The target is a bacterial DUF433 domain-containing protein. Its site is a mostly helical surface, where small and hydrophobic side chains lie among aromatic rings and several glutamates.

Target sequence: MQNLTRITRNPEVMGGKPCIRGMRVTVGTIVGLMASGHSANDILKAYPYLEEADIYEALAYAAWRAEEIEVPLISA

The starting design was a helical minibinder of 78 residues: QSFLEFNLSLMSAAEAREIRRERRAARRSGSQEAYLAVYRKATNLAARSPGFEDKVLAFFKAHPRVRAKYARFAREKD

Co-folded model of the target and the binder:
Amino acid sequence: MQNLTRITRNPEVMGGKPCIRGMRVTVGTIVGLMASGHSANDILKAYPYLEEADIYEALAYAAWRAEEIEVPLISA
Amino acid sequence: QSFLEFNLSLMSAAEAREIRRERRAARRSGSQEAYLAVYRKATNLAARSPGFEDKVLAFFKAHPRVRAKYARFAREKD
């Protein structure tokens, strides 16, 4: 079955943060590394179980969250 | 300047128009999956551009507010 979305959210993995394919690698980690000046190739070397498509999907996820109205955090 | 608009600048005008149309359809549906598919497609099309990695790094360097927003995702839960 083709996985159309590589981003997963599981409360038992990294506290429910968006992660790559159920692994303990978050979208935030990937995007934060790129924002710090690391290339996709640098990231793939550090996380050899990742694929190039995982990195681009993490970027796409972050772009969606950053550019659409993020669901507000409601302080309770 | 948004990251989506940056990506749209790295593809044909026809492809960019299609992405914008699909984004509007995703907004009408309210579907997170439809939104993610649009942004994934836009990034994949832009990634065909030679030197895309370097262009992404340059974009973040030129847009520190966008960079800061993306860096914040590393610390926040959804």
């Amino acid at each position: 079955m083709q996985n159309l979305t590589r981003i997963t959210r599981n409360p038992e993995v990294m506290g429910g943060k968006p992660c790559i394919r159920g692994m303990r690698v978050t979208v935030g980690t990937i995007v934060g590394l790129m924002a710090s000046g690391h290339s996709a190739n640098d990231i793939l070397k550090a996380y050899p179980y990742l694929e190039e498509a995982d990195i681009y999907e993490a970027l796409a996820y972050a772009a969606w969250r950053a550019e659409e109205i993020e669901v507000p955090l409601i302080s309770a | 300047q948004s990251f989506l608009e940056f990506n749209l600048s790295l593809m044909s005008a026809a492809e960019a128009r299609e992405i914008r149309r699909e984004r509007r359809a995703a907004r009408r549906s309210g579907s997170q999956e439809a939104y993610l598919a649009v942004y994934r497609k836009a990034t994949n099309l832009a990634a065909r551009s030679p030197g895309f990695e370097d262009k992404v790094l340059a974009f973040f360097k030129a847009h520190p507010r966008v960079r800061a927003k993306y860096a914040r995702f590393a610390r926040e839960k959804d």

All structures and outcomes here were computed rather than measured, and each change in binding reflects how a structure prediction model rated that variant's interface. Each round made substitutions in the working design, the best binder up to that point, and was compared with it.

## Round 1: E53T/F73D

E53T/F73D gave a predicted loss in binding. On binder helix 4, E53 had hydrogen-bonded to the backbone of target A40 and N41, while F73 on helix 5 lay against target A62, R65 and A66. The variant could not be placed reliably, so its contacts are unknown.

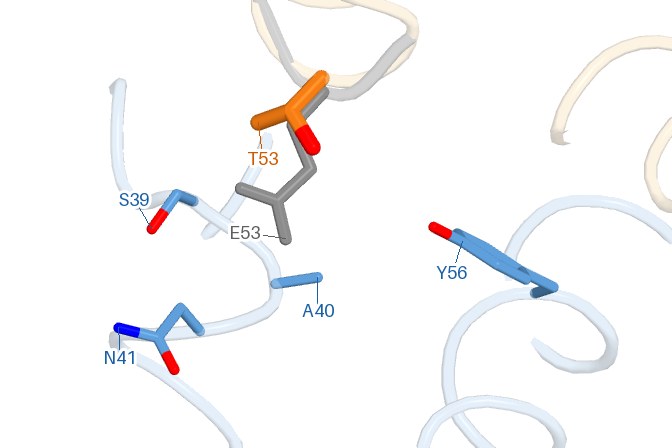
E53T overlaid on the earlier pose near target S39, A40 and N41, with the old side chain gray, the new one orange and target residues blue. Here and below, any dashes link polar atoms that lie close in one sampled model; the description keeps to bonds found in a majority of the models.

## Round 2: L4N/Y70E

With L4N/Y70E, the binder was less likely to bind, by the model. Binder L4 on helix 1 had made a backbone hydrogen bond to target E67, and Y70 on helix 5 had covered target V31, A62, A63 and A66. No dependable pose emerged, but a carboxylate would probably suit that nonpolar patch poorly.

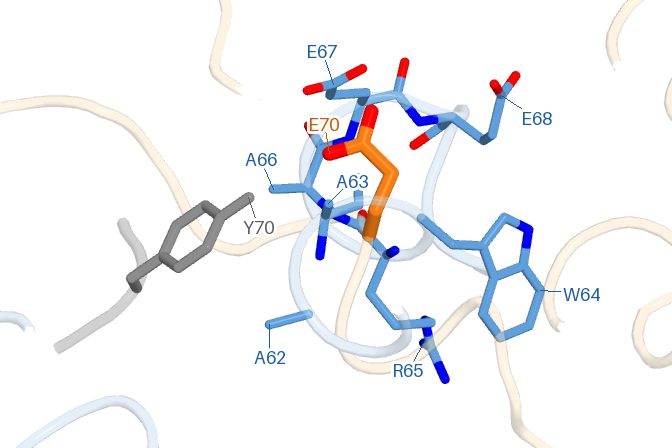
Y70E overlaid on the earlier pose, beside target A62, A63 and A66.

## Round 3: Y39K/F52Y

Y39K/F52Y lowered predicted binding. Y39 on binder helix 3 had packed against target A60, A63 and W64 and hydrogen-bonded to E67 and E68, while F52 on helix 4 met target Y56. The new arrangement was uncertain. Lysine may be a poor replacement for a ring that both packs and bonds, though it was not tested alone.

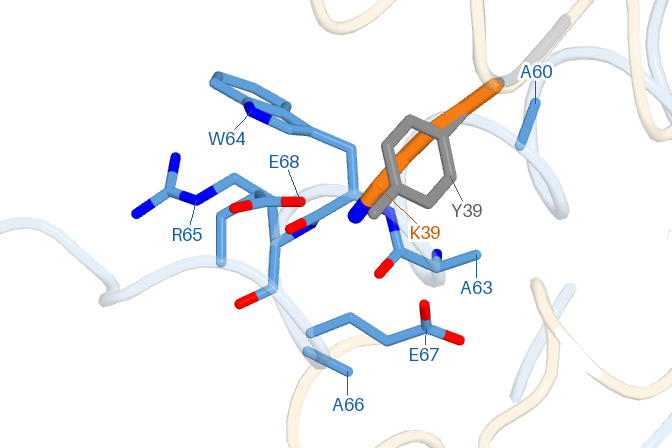
Y39K overlaid on the earlier pose, near target A63, W64, E67 and E68.

## Round 4: K77N

K77N produced a large predicted gain and was carried forward. On binder helix 5, K77 had rested against target K17, whereas N77 hydrogen-bonded through its backbone to target T26. Since that bond needs no particular side chain, the benefit may have come from separating two positive charges.

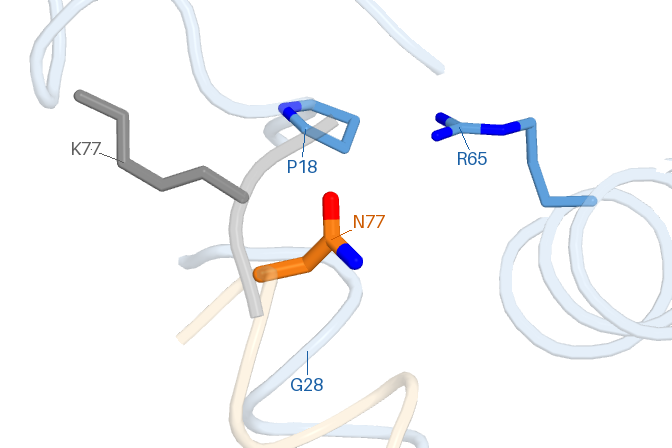
K77N near target P18, G28 and R65, with the old binder overlaid on the new pose.

## Round 5: L57Y/F60Y

L57Y/F60Y made binding far less likely, by the model. On binder helix 4, L57 had fitted against target M34, G37, H38 and S39, and F60 had grazed target M34 and A35. Two tyrosines may have been too bulky or polar here, but there was no trustworthy pose to confirm this.

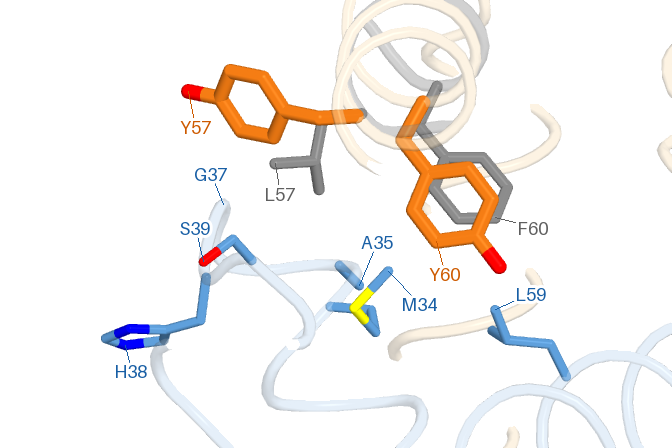
L57Y/F60Y with target M34, A35, G37, H38 and S39.

## Round 6: L36I/F60L

A predicted loss followed L36I/F60L. Position 36 on binder helix 3 switched from target Y61 to W64, and L60 settled against target M34. Elsewhere, packing against target Y56, H38 and A66 was reduced, which may have outweighed a new salt bridge from binder R27 to target E68.

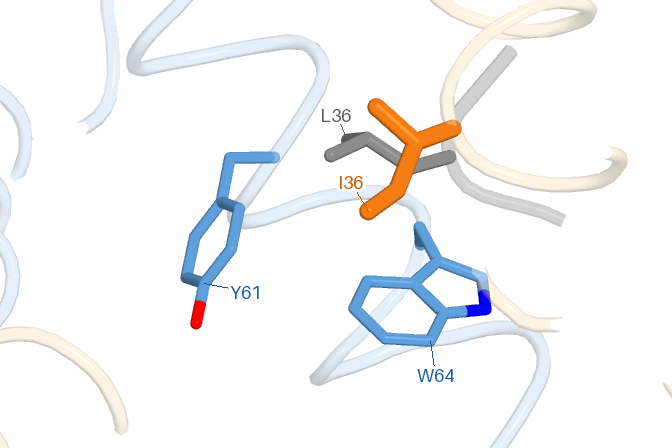
L36I with target Y61 and W64.

## Round 7: F3Y/N77S

F3Y/N77S left predicted binding about the same and was not kept. Y3 on binder helix 1 retained the contacts with target A63 and E67 and added L59. Binder S77 lost the bond to target T26 and only brushed K17 and G28. This fits the idea that removing lysine mattered most at 77, although the two substitutions could have offset each other.

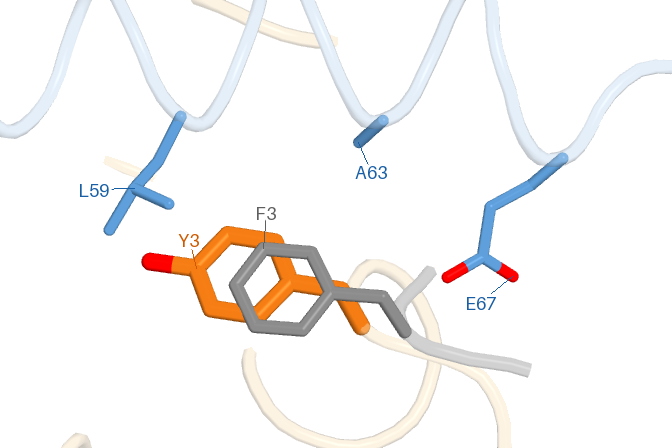
F3Y with target L59, A63 and E67.

## Round 8: A74R

The model rated A74R less likely to bind. A74 on binder helix 5 had sat against target G28 and V31. Arginine kept only G28, and the hydrogen bonds from binder N77 and D78 to target T26 and T29 disappeared. The long side chain probably displaced the end of the binder.

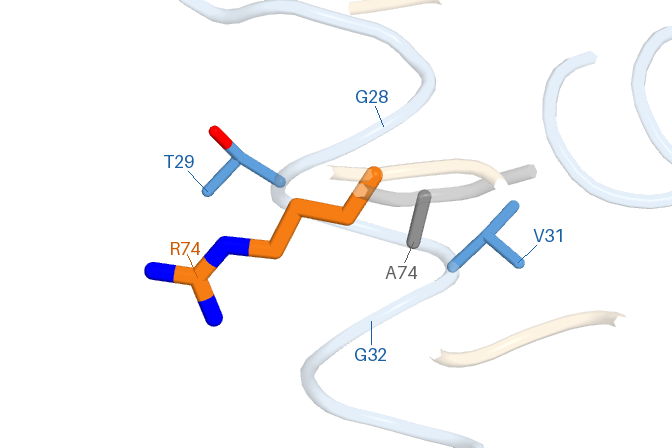
A74R with target G28, T29, V31 and G32.

## Round 9: Y70F/D78Q

Y70F/D78Q brought a large predicted gain, and both substitutions entered the working design. Binder F70 stayed on target V31, A62 and A63, giving up A66 and a hydrogen bond to E67. The binder's terminal Q78 kept a backbone bond to target K17 and traded a hydrogen bond with T29 for packing on G28. Binder Q32 and Y39 gained hydrogen bonds to target W64 and E67, respectively. A wholly nonpolar ring may suit the patch under position 70, but neither substitution can be credited alone.

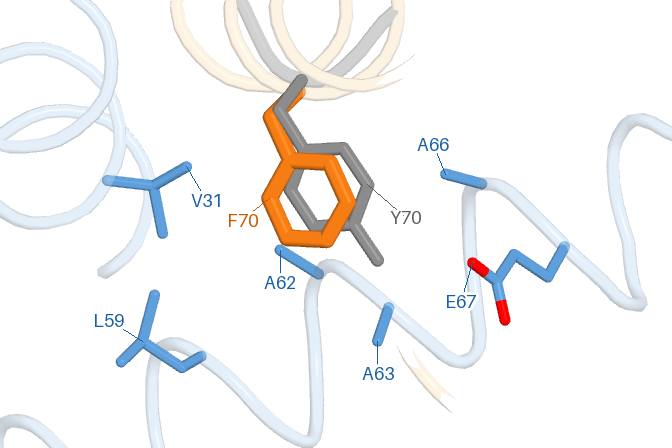
Y70F with target V31, A62, A63, A66 and E67.

## Round 10: E33A/F73D

For E33A/F73D, the predicted loss was large. Shortening E33 on binder helix 3 removed a contact with target M1. Binder F73 had been nestled among target V27, V31, Y61, A62 and R65, whereas aspartate scarcely reached R65 and A66. Losing the ring is the likelier cause, consistent with round 1, though both rounds included a second substitution.

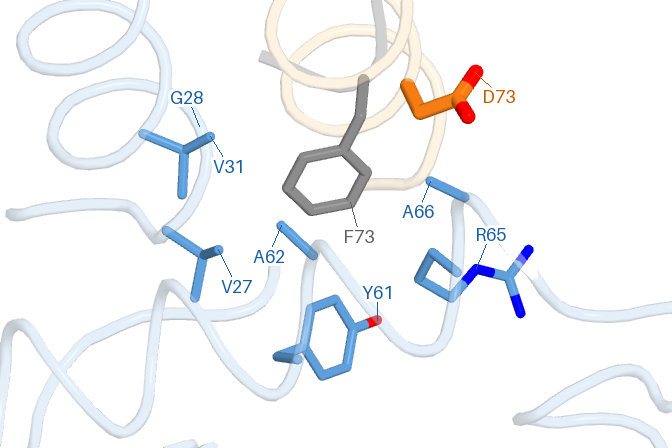
F73D with target V27, V31, Y61, A62 and R65.

## Round 11: E33L/A74D

E33L/A74D came out less likely to bind, by the model. Binder position 33 moved from target M1 to T5. Binder D74 left target V31, touched K17 and hydrogen-bonded to T26 and the G28 backbone. Meanwhile, binder F3 and L4 lost their backbone bonds to target E67, suggesting that the new local bonds came at the expense of the wider fit.

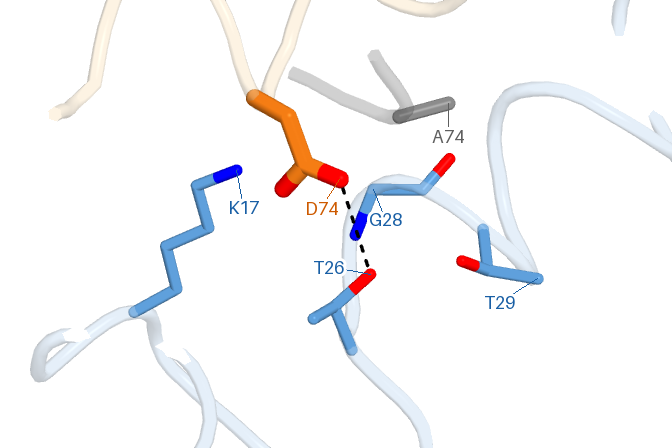
A74D near target K17, T26 and G28, with the old binder overlaid on the new pose.

## Round 12: A74Y

A74Y caused a large predicted loss. The tyrosine lay over target G28, T29 and G32 but no longer met V31. Farther away, binder Q32, E53 and V56 each lost an interaction. As with arginine and aspartate, a side chain larger than alanine seems to have disturbed how the binder sat.

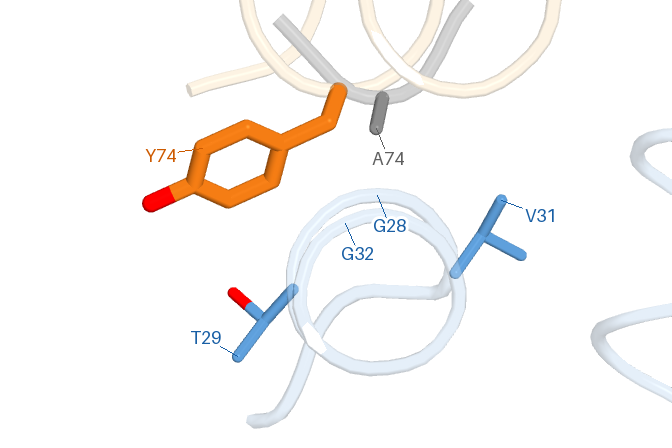
A74Y with target G28, T29, V31 and G32.

## Round 13: E53D

Predicted binding was essentially unchanged by E53D, so the working design kept glutamate. Binder E53 had hydrogen-bonded to target Y56 while lying near the like charge of E52. The shorter aspartate bonded instead to the backbone of target A40 and N41, apparently an even exchange.

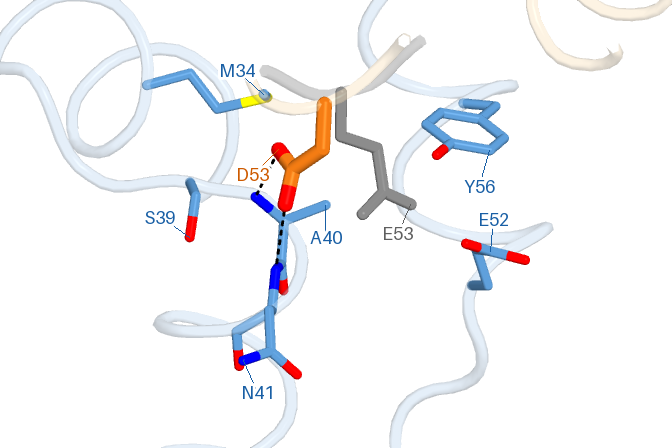
E53D with target A40, N41, E52 and Y56.

## Round 14: R67W

By the model, R67W was far less likely to bind. At this position on binder helix 5, both side chains packed against target A35, so the local contact does not explain the result. Binder V56 and L57 lost their packing on target L59 and M34, perhaps because the rigid ring shifted helix 4.

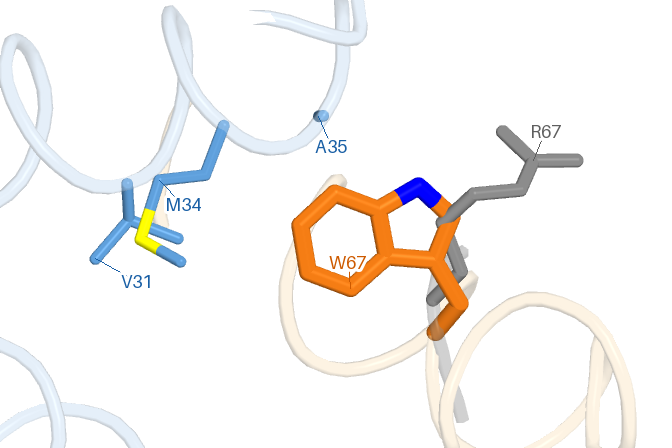
R67W with target V31, M34 and A35.

## Round 15: A47I/R67I

A47I/R67I led to a large predicted loss. I47 on binder helix 3 still met target Y56, and binder I67 added target M34 to its contact with A35. Hydrogen bonds to target Y56, W64 and E67 were lost, while others formed to A40 and N41. Either branched side chain could have altered the fit.

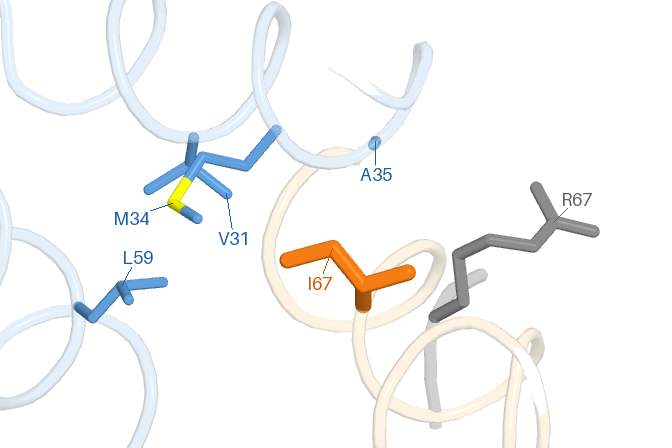
R67I with target V31, M34, A35 and L59.

## Round 16: K69V/E76K

The result of K69V/E76K was a predicted loss. On binder helix 5, V69 packed more closely on target A66 than lysine had, while position 76 remained at the fringe of target K17, now with a like charge. Binder L4, Q32 and Y39 lost hydrogen bonds, for reasons the local contacts leave unclear.

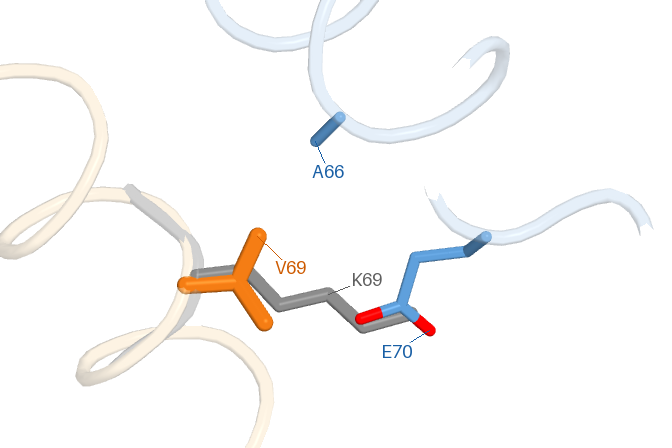
K69V with target A66 and E70.

## Round 17: Y35L/L36F

Y35L/L36F made the binder more likely to bind, by the model, and was kept. On binder helix 3, L35 retained target E68 and added W64. Binder F36 kept target Y61 and W64 and extended to I7 and A60. Binder R27 also gained a salt bridge to target E68. Together, the pair probably covered the hydrophobic surface around target W64 more fully.

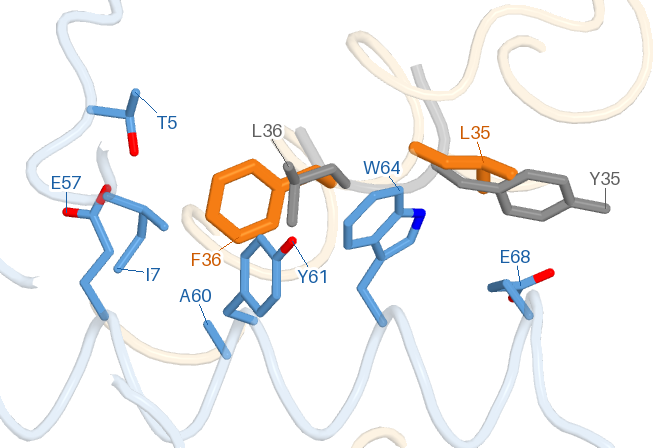
Y35L/L36F with target I7, A60, Y61, W64 and E68.

## The resulting design

The best design carried Y35L/L36F/Y70F/K77N/D78Q and showed a large predicted gain over the start, with a confidently modelled interface.

Final sequence: QSFLEFNLSLMSAAEAREIRRERRAARRSGSQEALFAVYRKATNLAARSPGFEDKVLAFFKAHPRVRAKFARFARENQ

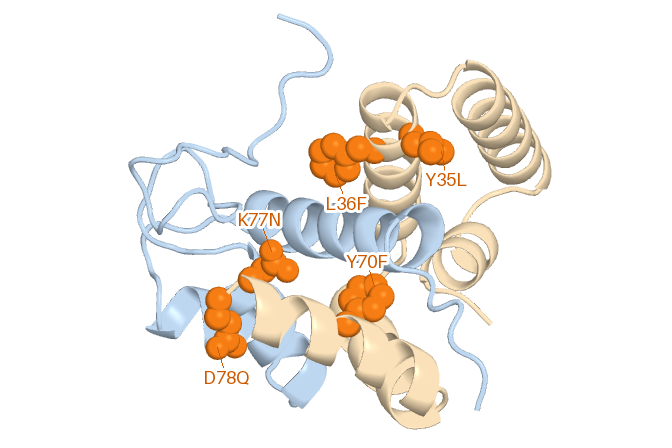
The final complex, with the target pale blue, the binder pale orange and side chains that differ from the start as orange spheres.

The predictions favor a hydrophobic center supplied by binder helices 3 and 5. Phenylalanines at 70 and 73 cover the patch around target V31 and A62, while leucine at 35, phenylalanine at 36 and tyrosine at 39 surround target W64. From helix 4, binder L57 and F60 add nonpolar contact around target M34.

Around this center, the favored design pairs binder R23 and R27 with target E68, binder R40 with target E57, and the backbone of binder positions 3 and 4 with target E67. On the binder, the model prefers alanine at 74, arginine at 67 and a short neutral side chain at 77, and accepts either acidic residue at 53. It disfavors added bulk against target G28 and lysine beside target K17. Judging from paired substitutions only, charges at binder positions 39, 70 and 73, and tyrosines together at 57 and 60, are also best avoided.